# Mutating a nanobody against a DUF721 domain protein

Target, a DUF721 domain-containing protein from Candidatus Yanofskybacteria: MFKSIGIITEKRKNFFKNRITKDNSVKDAMEEFLNIFFIKEKKLFKNKITVVISGNNLIISAPNKIVANEMAMRIGELTMIFKKKNLLFDRVIIK

Starting nanobody, numbered sequentially along the chain: QVQLVESGGGLVQAGGSLRLSCAASGSISSFILMGWYRQAPGKQRELVAVIDSRGSPHYADSVEGRSTISSDNAKNTVYLQLSSLKPEDTAVYYCNAVRRDSDNPLAVYHYWGQGTQVTVSS

Computed backbone of the complex, before any changes:
Amino acid sequence: MFKSIGIITEKRKNFFKNRITKDNSVKDAMEEFLNIFFIKEKKLFKNKITVVISGNNLIISAPNKIVANEMAMRIGELTMIFKKKNLLFDRVIIK
Amino acid sequence: QVQLVESGGGLVQAGGSLRLSCAASGSISSFILMGWYRQAPGKQRELVAVIDSRGSPHYADSVEGRSTISSDNAKNTVYLQLSSLKPEDTAVYYCNAVRRDSDNPLAVYHYWGQGTQVTVSS
Repeated sequence: MFKSIGIITEKRKNFFKNRITKDNSVKDAMEEFLNIFFIKEKKLFKNKITVVISGNNLIISAPNKIVANEMAMRIGELTMIFKKKNLLFDRVIIK
Repeated sequence: QVQLVESGGGLVQAGGSLRLSCAASGSISSFILMGWYRQAPGKQRELVAVIDSRGSPHYADSVEGRSTISSDNAKNTVYLQLSSLKPEDTAVYYCNAVRRDSDNPLAVYHYWGQGTQVTVSS
């Protein structure tokens, strides 16, 4: 019984560790993206752009629709940064 | 709604070449990016090559200089030519395409093929 429970717990620990690493890699990718395309505005946006990973979906929350639209115009470049970091998603949504 | 079908995989000796094809069920001009990933046993899926809608390619360091990605809009097909193949190129190769959602321009979707096995013997 303890071995079964221990195996399940270890698998859950590895899952959460991998998720934390993926979250950090997404944050790094977003920082790189902002440095390339929004360098003058980066300080204004620093704590106002958030990312949430839900399964294989990524949700990026922008501070307003103007920023969301500007990010969407560059979504191909952001997707390339994700691909270079081996960040795989089924769906990416900007809000 | 989009189907991607890979072909061209198989067994090849080290130093040989293969051409992988990915046929899309719709116009490939509608995709922002198309490309190839691979996954070896026990490893994570990794980028091999990607091409944008303008025909501009990007290659992973591991295949740069030995691969060519290209597209044929008339056939809705993307190709990956691999040469100077090494045993470490052994993997399942997956086609990937990225398209902006037609109803929500703030969303993009990734589509994946089923994969084709490439095995490189020494």

All structures and binding effects here were computed rather than measured, and may be mistaken.

## Candidate 1: L106->D/V108->I

In the binder's CDR3, L106 touched target A68 and I94, and V108 touched I75 and V92; their backbones hydrogen-bonded to I94 and V92. The pair badly underperformed the starting design in silico, giving no reliable pose. A charge against nonpolar residues may have been costly, though neither mutation was isolated.

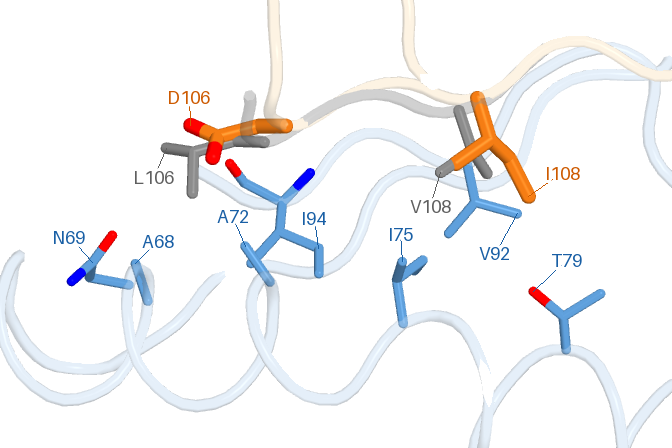
L106->D/V108->I near target A68, I75, V92 and I94, with old side chains gray, new ones orange and target residues blue. Each close-up shows one of several predicted models, with close polar atoms joined by dashes; some don't hold up in repeat predictions, and the text doesn't count them.

## Candidate 2: H110->L

CDR3 residue H110 lay against target F89 and D90, with a backbone hydrogen bond to D90. Leucine was far inferior by the score. The complex could not be modelled with confidence, and the old contacts did not explain why.

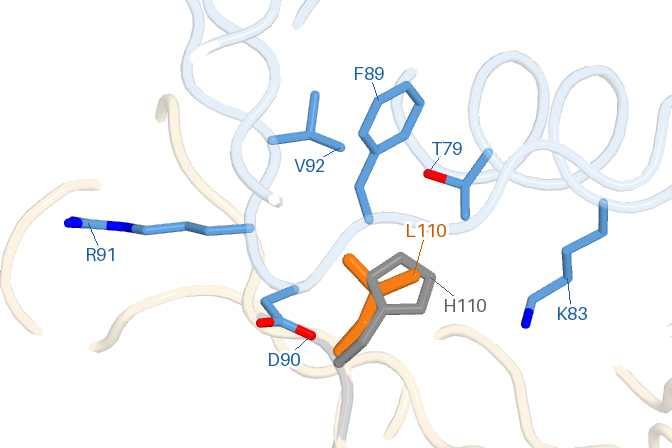
H110->L near target F89 and D90.

## Candidate 3: L106->Y

This mutation replaced the CDR3 leucine resting on target A68 and I94. It outperformed the starting design in silico and became the incumbent. Tyrosine kept the old contacts, reached target N69 and A72, and hydrogen-bonded to N69. The larger ring probably helped by covering more of the helix. Elsewhere, target M80 traded contact with binder H58 for L33.

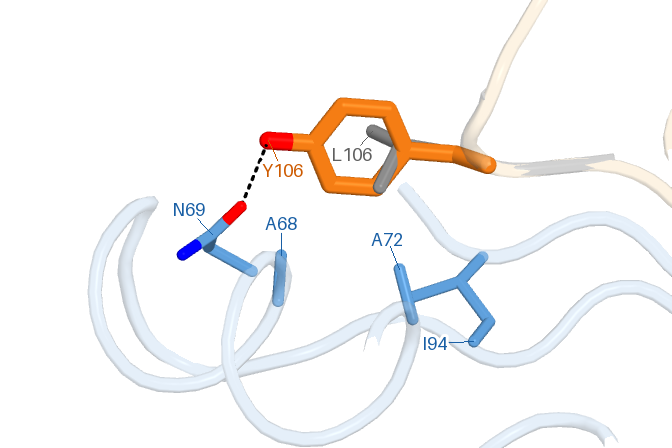
L106->Y beside target A68, N69, A72 and I94.

## Candidate 4: H58->D

H58, in CDR2, leaned on target K84. By the score, aspartate was much inferior to the incumbent, and no dependable pose emerged. A neighboring lysine did not guarantee a useful salt bridge; perhaps the ring's packing mattered more.

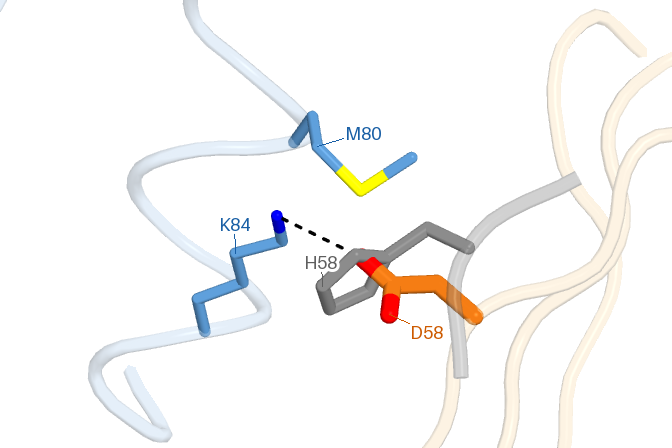
H58->D near target M80 and K84.

## Candidate 5: R100->W

R100, in CDR3, hydrogen-bonded to the backbone of target A72. This candidate underperformed by a wide margin in silico and had no convincing pose. Rigid, bulky tryptophan probably could not reproduce the bond made by the long, flexible arginine.

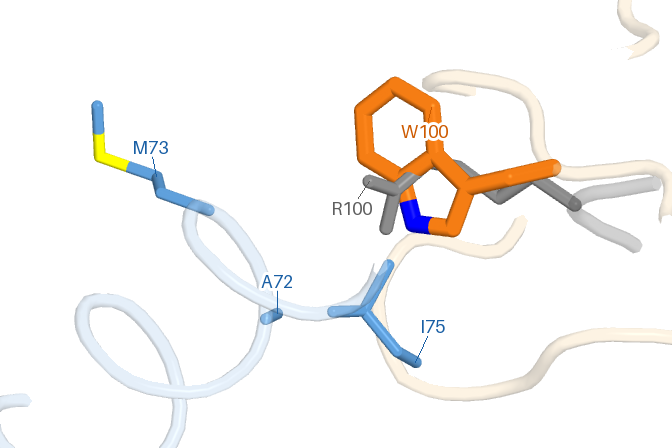
R100->W near target A72, M73 and I75.

## Candidate 6: Y109->M/H110->R

In CDR3, Y109 both packed against and hydrogen-bonded to target R91, while H110 met F89 and D90. Together the mutations were far inferior by the score, leaving the pose uncertain. Losing the tyrosine or adding positive charge near target R91 could each have been responsible.

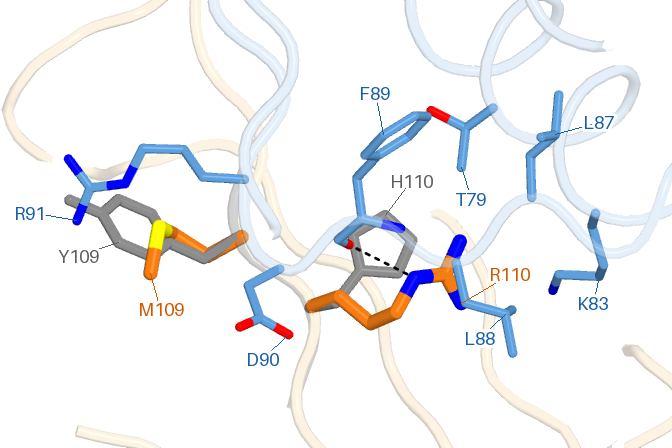
Y109->M/H110->R near target F89, D90 and R91.

## Candidate 7: Y106->D

The incumbent's Y106 covered target A68, N69, A72 and I94 and hydrogen-bonded to N69. Aspartate heavily underperformed in silico, with no trustworthy pose. This mostly nonpolar patch seemed to suit a large ring better than a short, charged side chain. The same liability may have affected candidate 1.

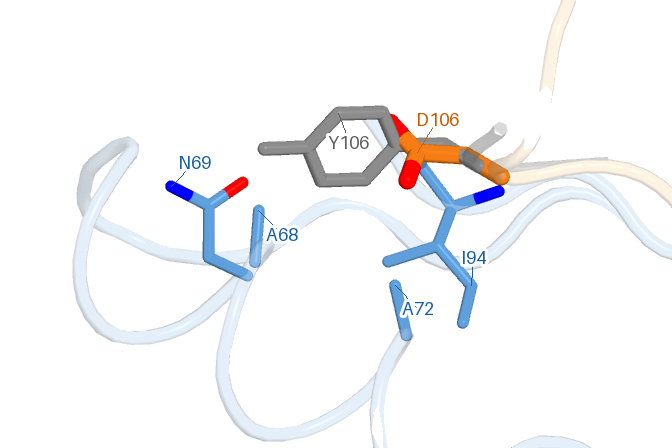
Y106->D beside target A68, N69, A72 and I94.

## Candidate 8: R100->F

Phenylalanine replaced the CDR3 arginine bonded to the backbone of target A72. The result was greatly inferior by the score and could not be placed reliably. This side chain has no hydrogen-bond donor, and the two aromatic results together suggested that arginine's polar reach mattered.

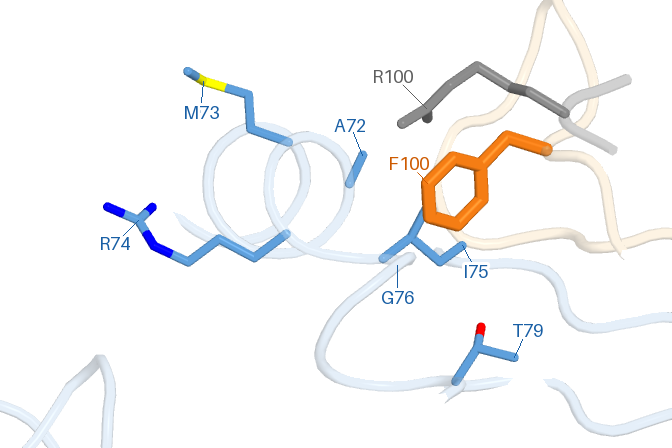
R100->F laid onto the incumbent's pose, near target A72, I75 and G76.

## Candidate 9: Y106->F/H110->L

Y106 spanned target A68, N69, A72 and I94, and H110 sat against F89 and D90. The combination underperformed the incumbent in silico. F106 lost the A68 contact and the N69 hydrogen bond, L110 kept histidine's contacts, and binder Y37 lost its hydrogen bond to target K83. The missing hydroxyl may have contributed, but leucine had already fared poorly alone.

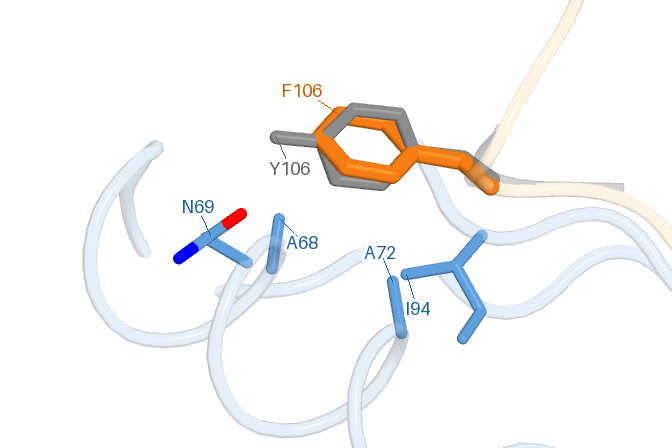
Y106->F beside target A68, N69, A72 and I94.

## Candidate 10: H110->Y

Here tyrosine replaced the CDR3 histidine beside target F89 and D90. It proved superior by the score, and the new incumbent carried both Y106 and Y110. The contacts, including the backbone bond to D90, were unchanged and did not explain the gain. A snugger fit near F89 was one possibility.

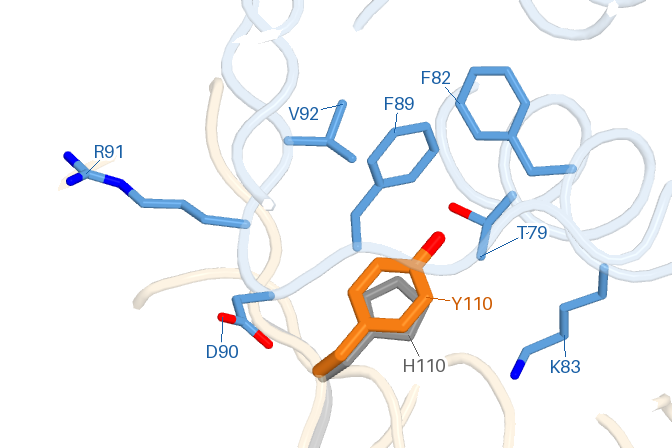
H110->Y among target T79, F82, F89 and D90.

## Candidate 11: Y110->I

Y110 rested on target F89 and D90. Isoleucine performed about as well in silico, so the incumbent stayed. The local contacts persisted, and binder D101 gained a salt bridge to target R91. An aromatic ring was apparently unnecessary here, although leucine's poorer results, in other backgrounds, cautioned against assuming any hydrophobic residue would do.

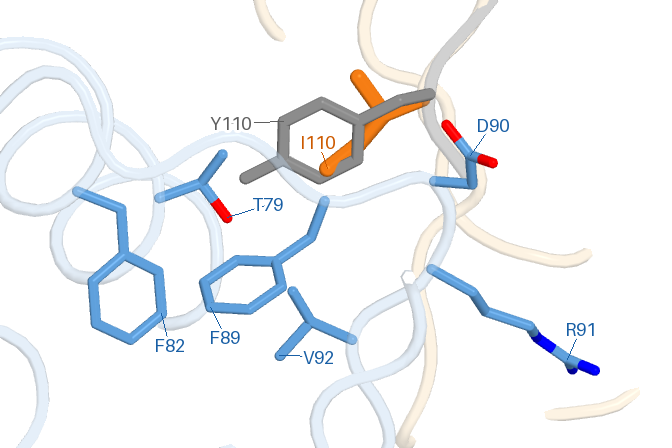
Y110->I among target T79, F82, F89 and D90.

## Candidate 12: Y106->V/V108->L

Y106 bridged the target's helix and I94, while V108 nestled against target I75 and V92. The double mutant was far inferior by the score and lacked a credible pose. Valine may have been too short at 106, or leucine ill-fitting at 108; the effects could not be separated.

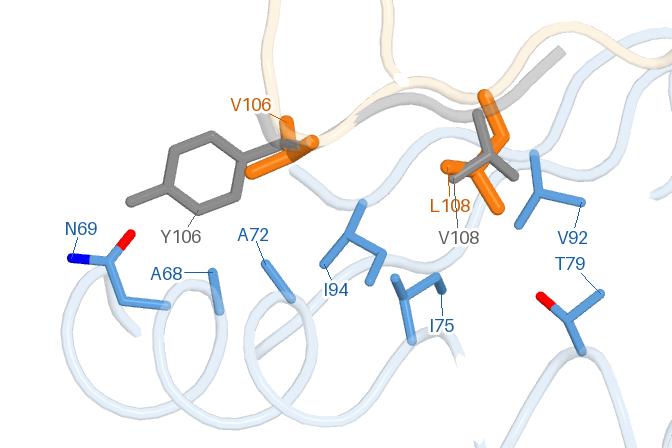
Y106->V/V108->L near target A68, I75, V92 and I94.

## Candidate 13: Y110->K

Lysine took the place of the tyrosine against target F89 and D90. In silico it underperformed severely, and no pose could be trusted. Despite the acidic D90 nearby, positive charge seemed unwelcome, perhaps because the hydrogen bond there involved only backbone atoms and F89 offered a nonpolar surface.

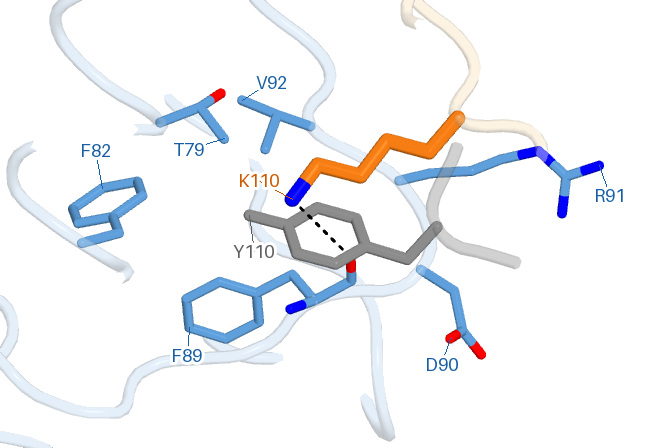
Y110->K near target F82, F89, D90 and R91.

## Candidate 14: I32->L/L33->N

In CDR1, I32 only grazed target I75, G76 and T79, while L33 touched T79, M80 and K83. The pair outperformed the incumbent in silico and was carried forward. L32 settled against G76, and N33 hydrogen-bonded to T79 and K83 while still touching M80 and K83.

An amide plausibly suited the threonine hydroxyl and lysine amine, but neither mutation was tested alone. Binder D52 also met target M80, D101 formed a salt bridge with R91, and Y37 replaced L47 in packing against K83.

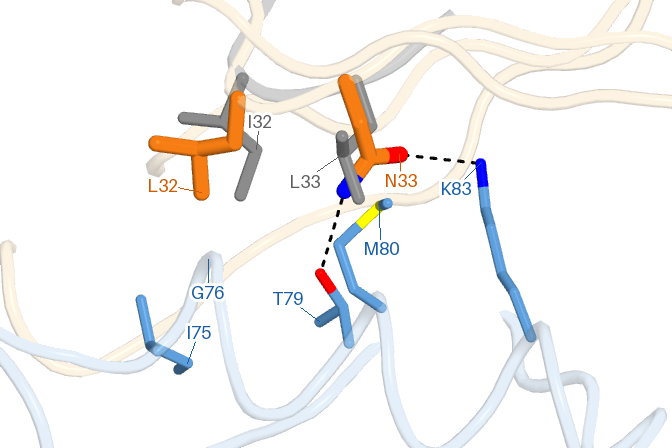
I32->L/L33->N beside target G76, T79, M80 and K83.

## Candidate 15: P105->R

P105, in CDR3, made only glancing contact with target A72. Arginine was roughly level with the incumbent by the score and was not kept. It added a hydrogen bond to target N69, whose benefit may have been offset by solvent exposure or the loss of proline's rigidity.

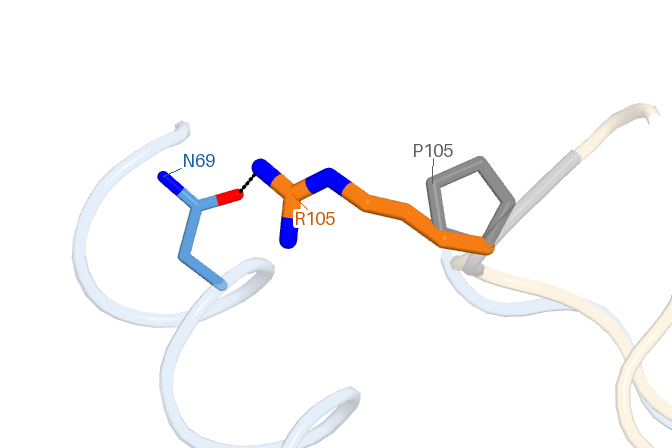
P105->R beside target N69.

## Candidate 16: D52->T/H58->Y

In CDR2, D52 touched target M80 and H58 touched K84. In silico the pair essentially matched the incumbent, which was retained. Both replacements kept those contacts; binder L47 regained target K83, while D101 lost its salt bridge to R91. Tolerance of tyrosine fitted the idea that position 58 suited a ring.

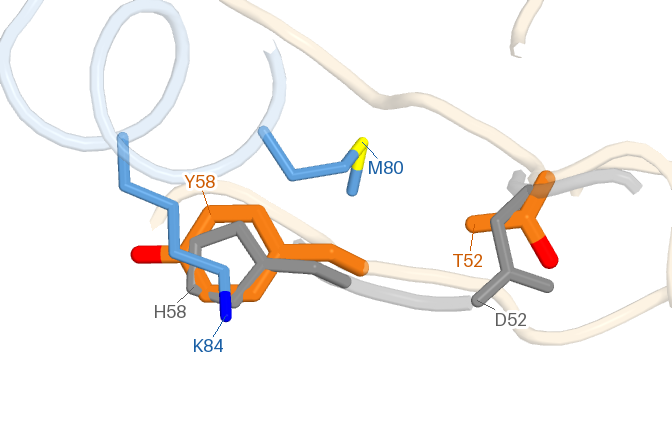
D52->T/H58->Y beside target M80 and K84.

## The final design

Candidate 14 was the best overall, carrying I32->L/L33->N/L106->Y/H110->Y. It was far superior to the starting design by the score, and its interface was predicted with confidence.

Final sequence: QVQLVESGGGLVQAGGSLRLSCAASGSISSFLNMGWYRQAPGKQRELVAVIDSRGSPHYADSVEGRSTISSDNAKNTVYLQLSSLKPEDTAVYYCNAVRRDSDNPYAVYYYWGQGTQVTVSS

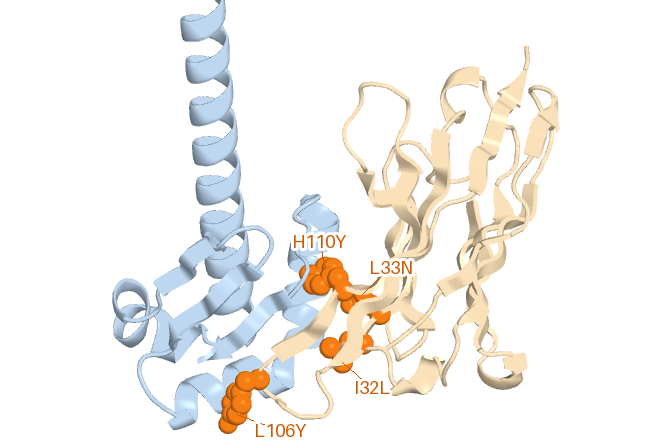
The whole final complex, with the target pale blue, the binder pale orange and side chains differing from the start as orange spheres.

## What the predictions favor against this target

The predictions favor a CDR3 that runs along the target's strand, with binder residues 106, 108 and 110 making backbone hydrogen bonds to target I94, V92 and D90. Tyrosine was preferred at 106, where it covered A68, N69, A72 and I94. Its hydrogen bond to N69 was absent from the final model, so coverage may matter more. At 110, tyrosine or isoleucine suited the surface around F89. Binder V108, against target I75 and V92, and Y109, against R91, seem worth keeping, though they were only changed in pairs.

Along the target's helices, the models favor binder R100 reaching the A72 backbone, and L32 together with N33, whose amide bonded to T79 and K83. A histidine or tyrosine ring at 58 fitted against K84. Binder N96 also bonded to target K83, and framework residues Y37, R45 and W112 gathered around L88, but none of these was varied.

The predictions disfavor aspartate at 58 or 106, tryptophan or phenylalanine at 100, and lysine or leucine at 110. An opposite charge nearby or an extra hydrogen bond was not enough by itself to improve predicted binding.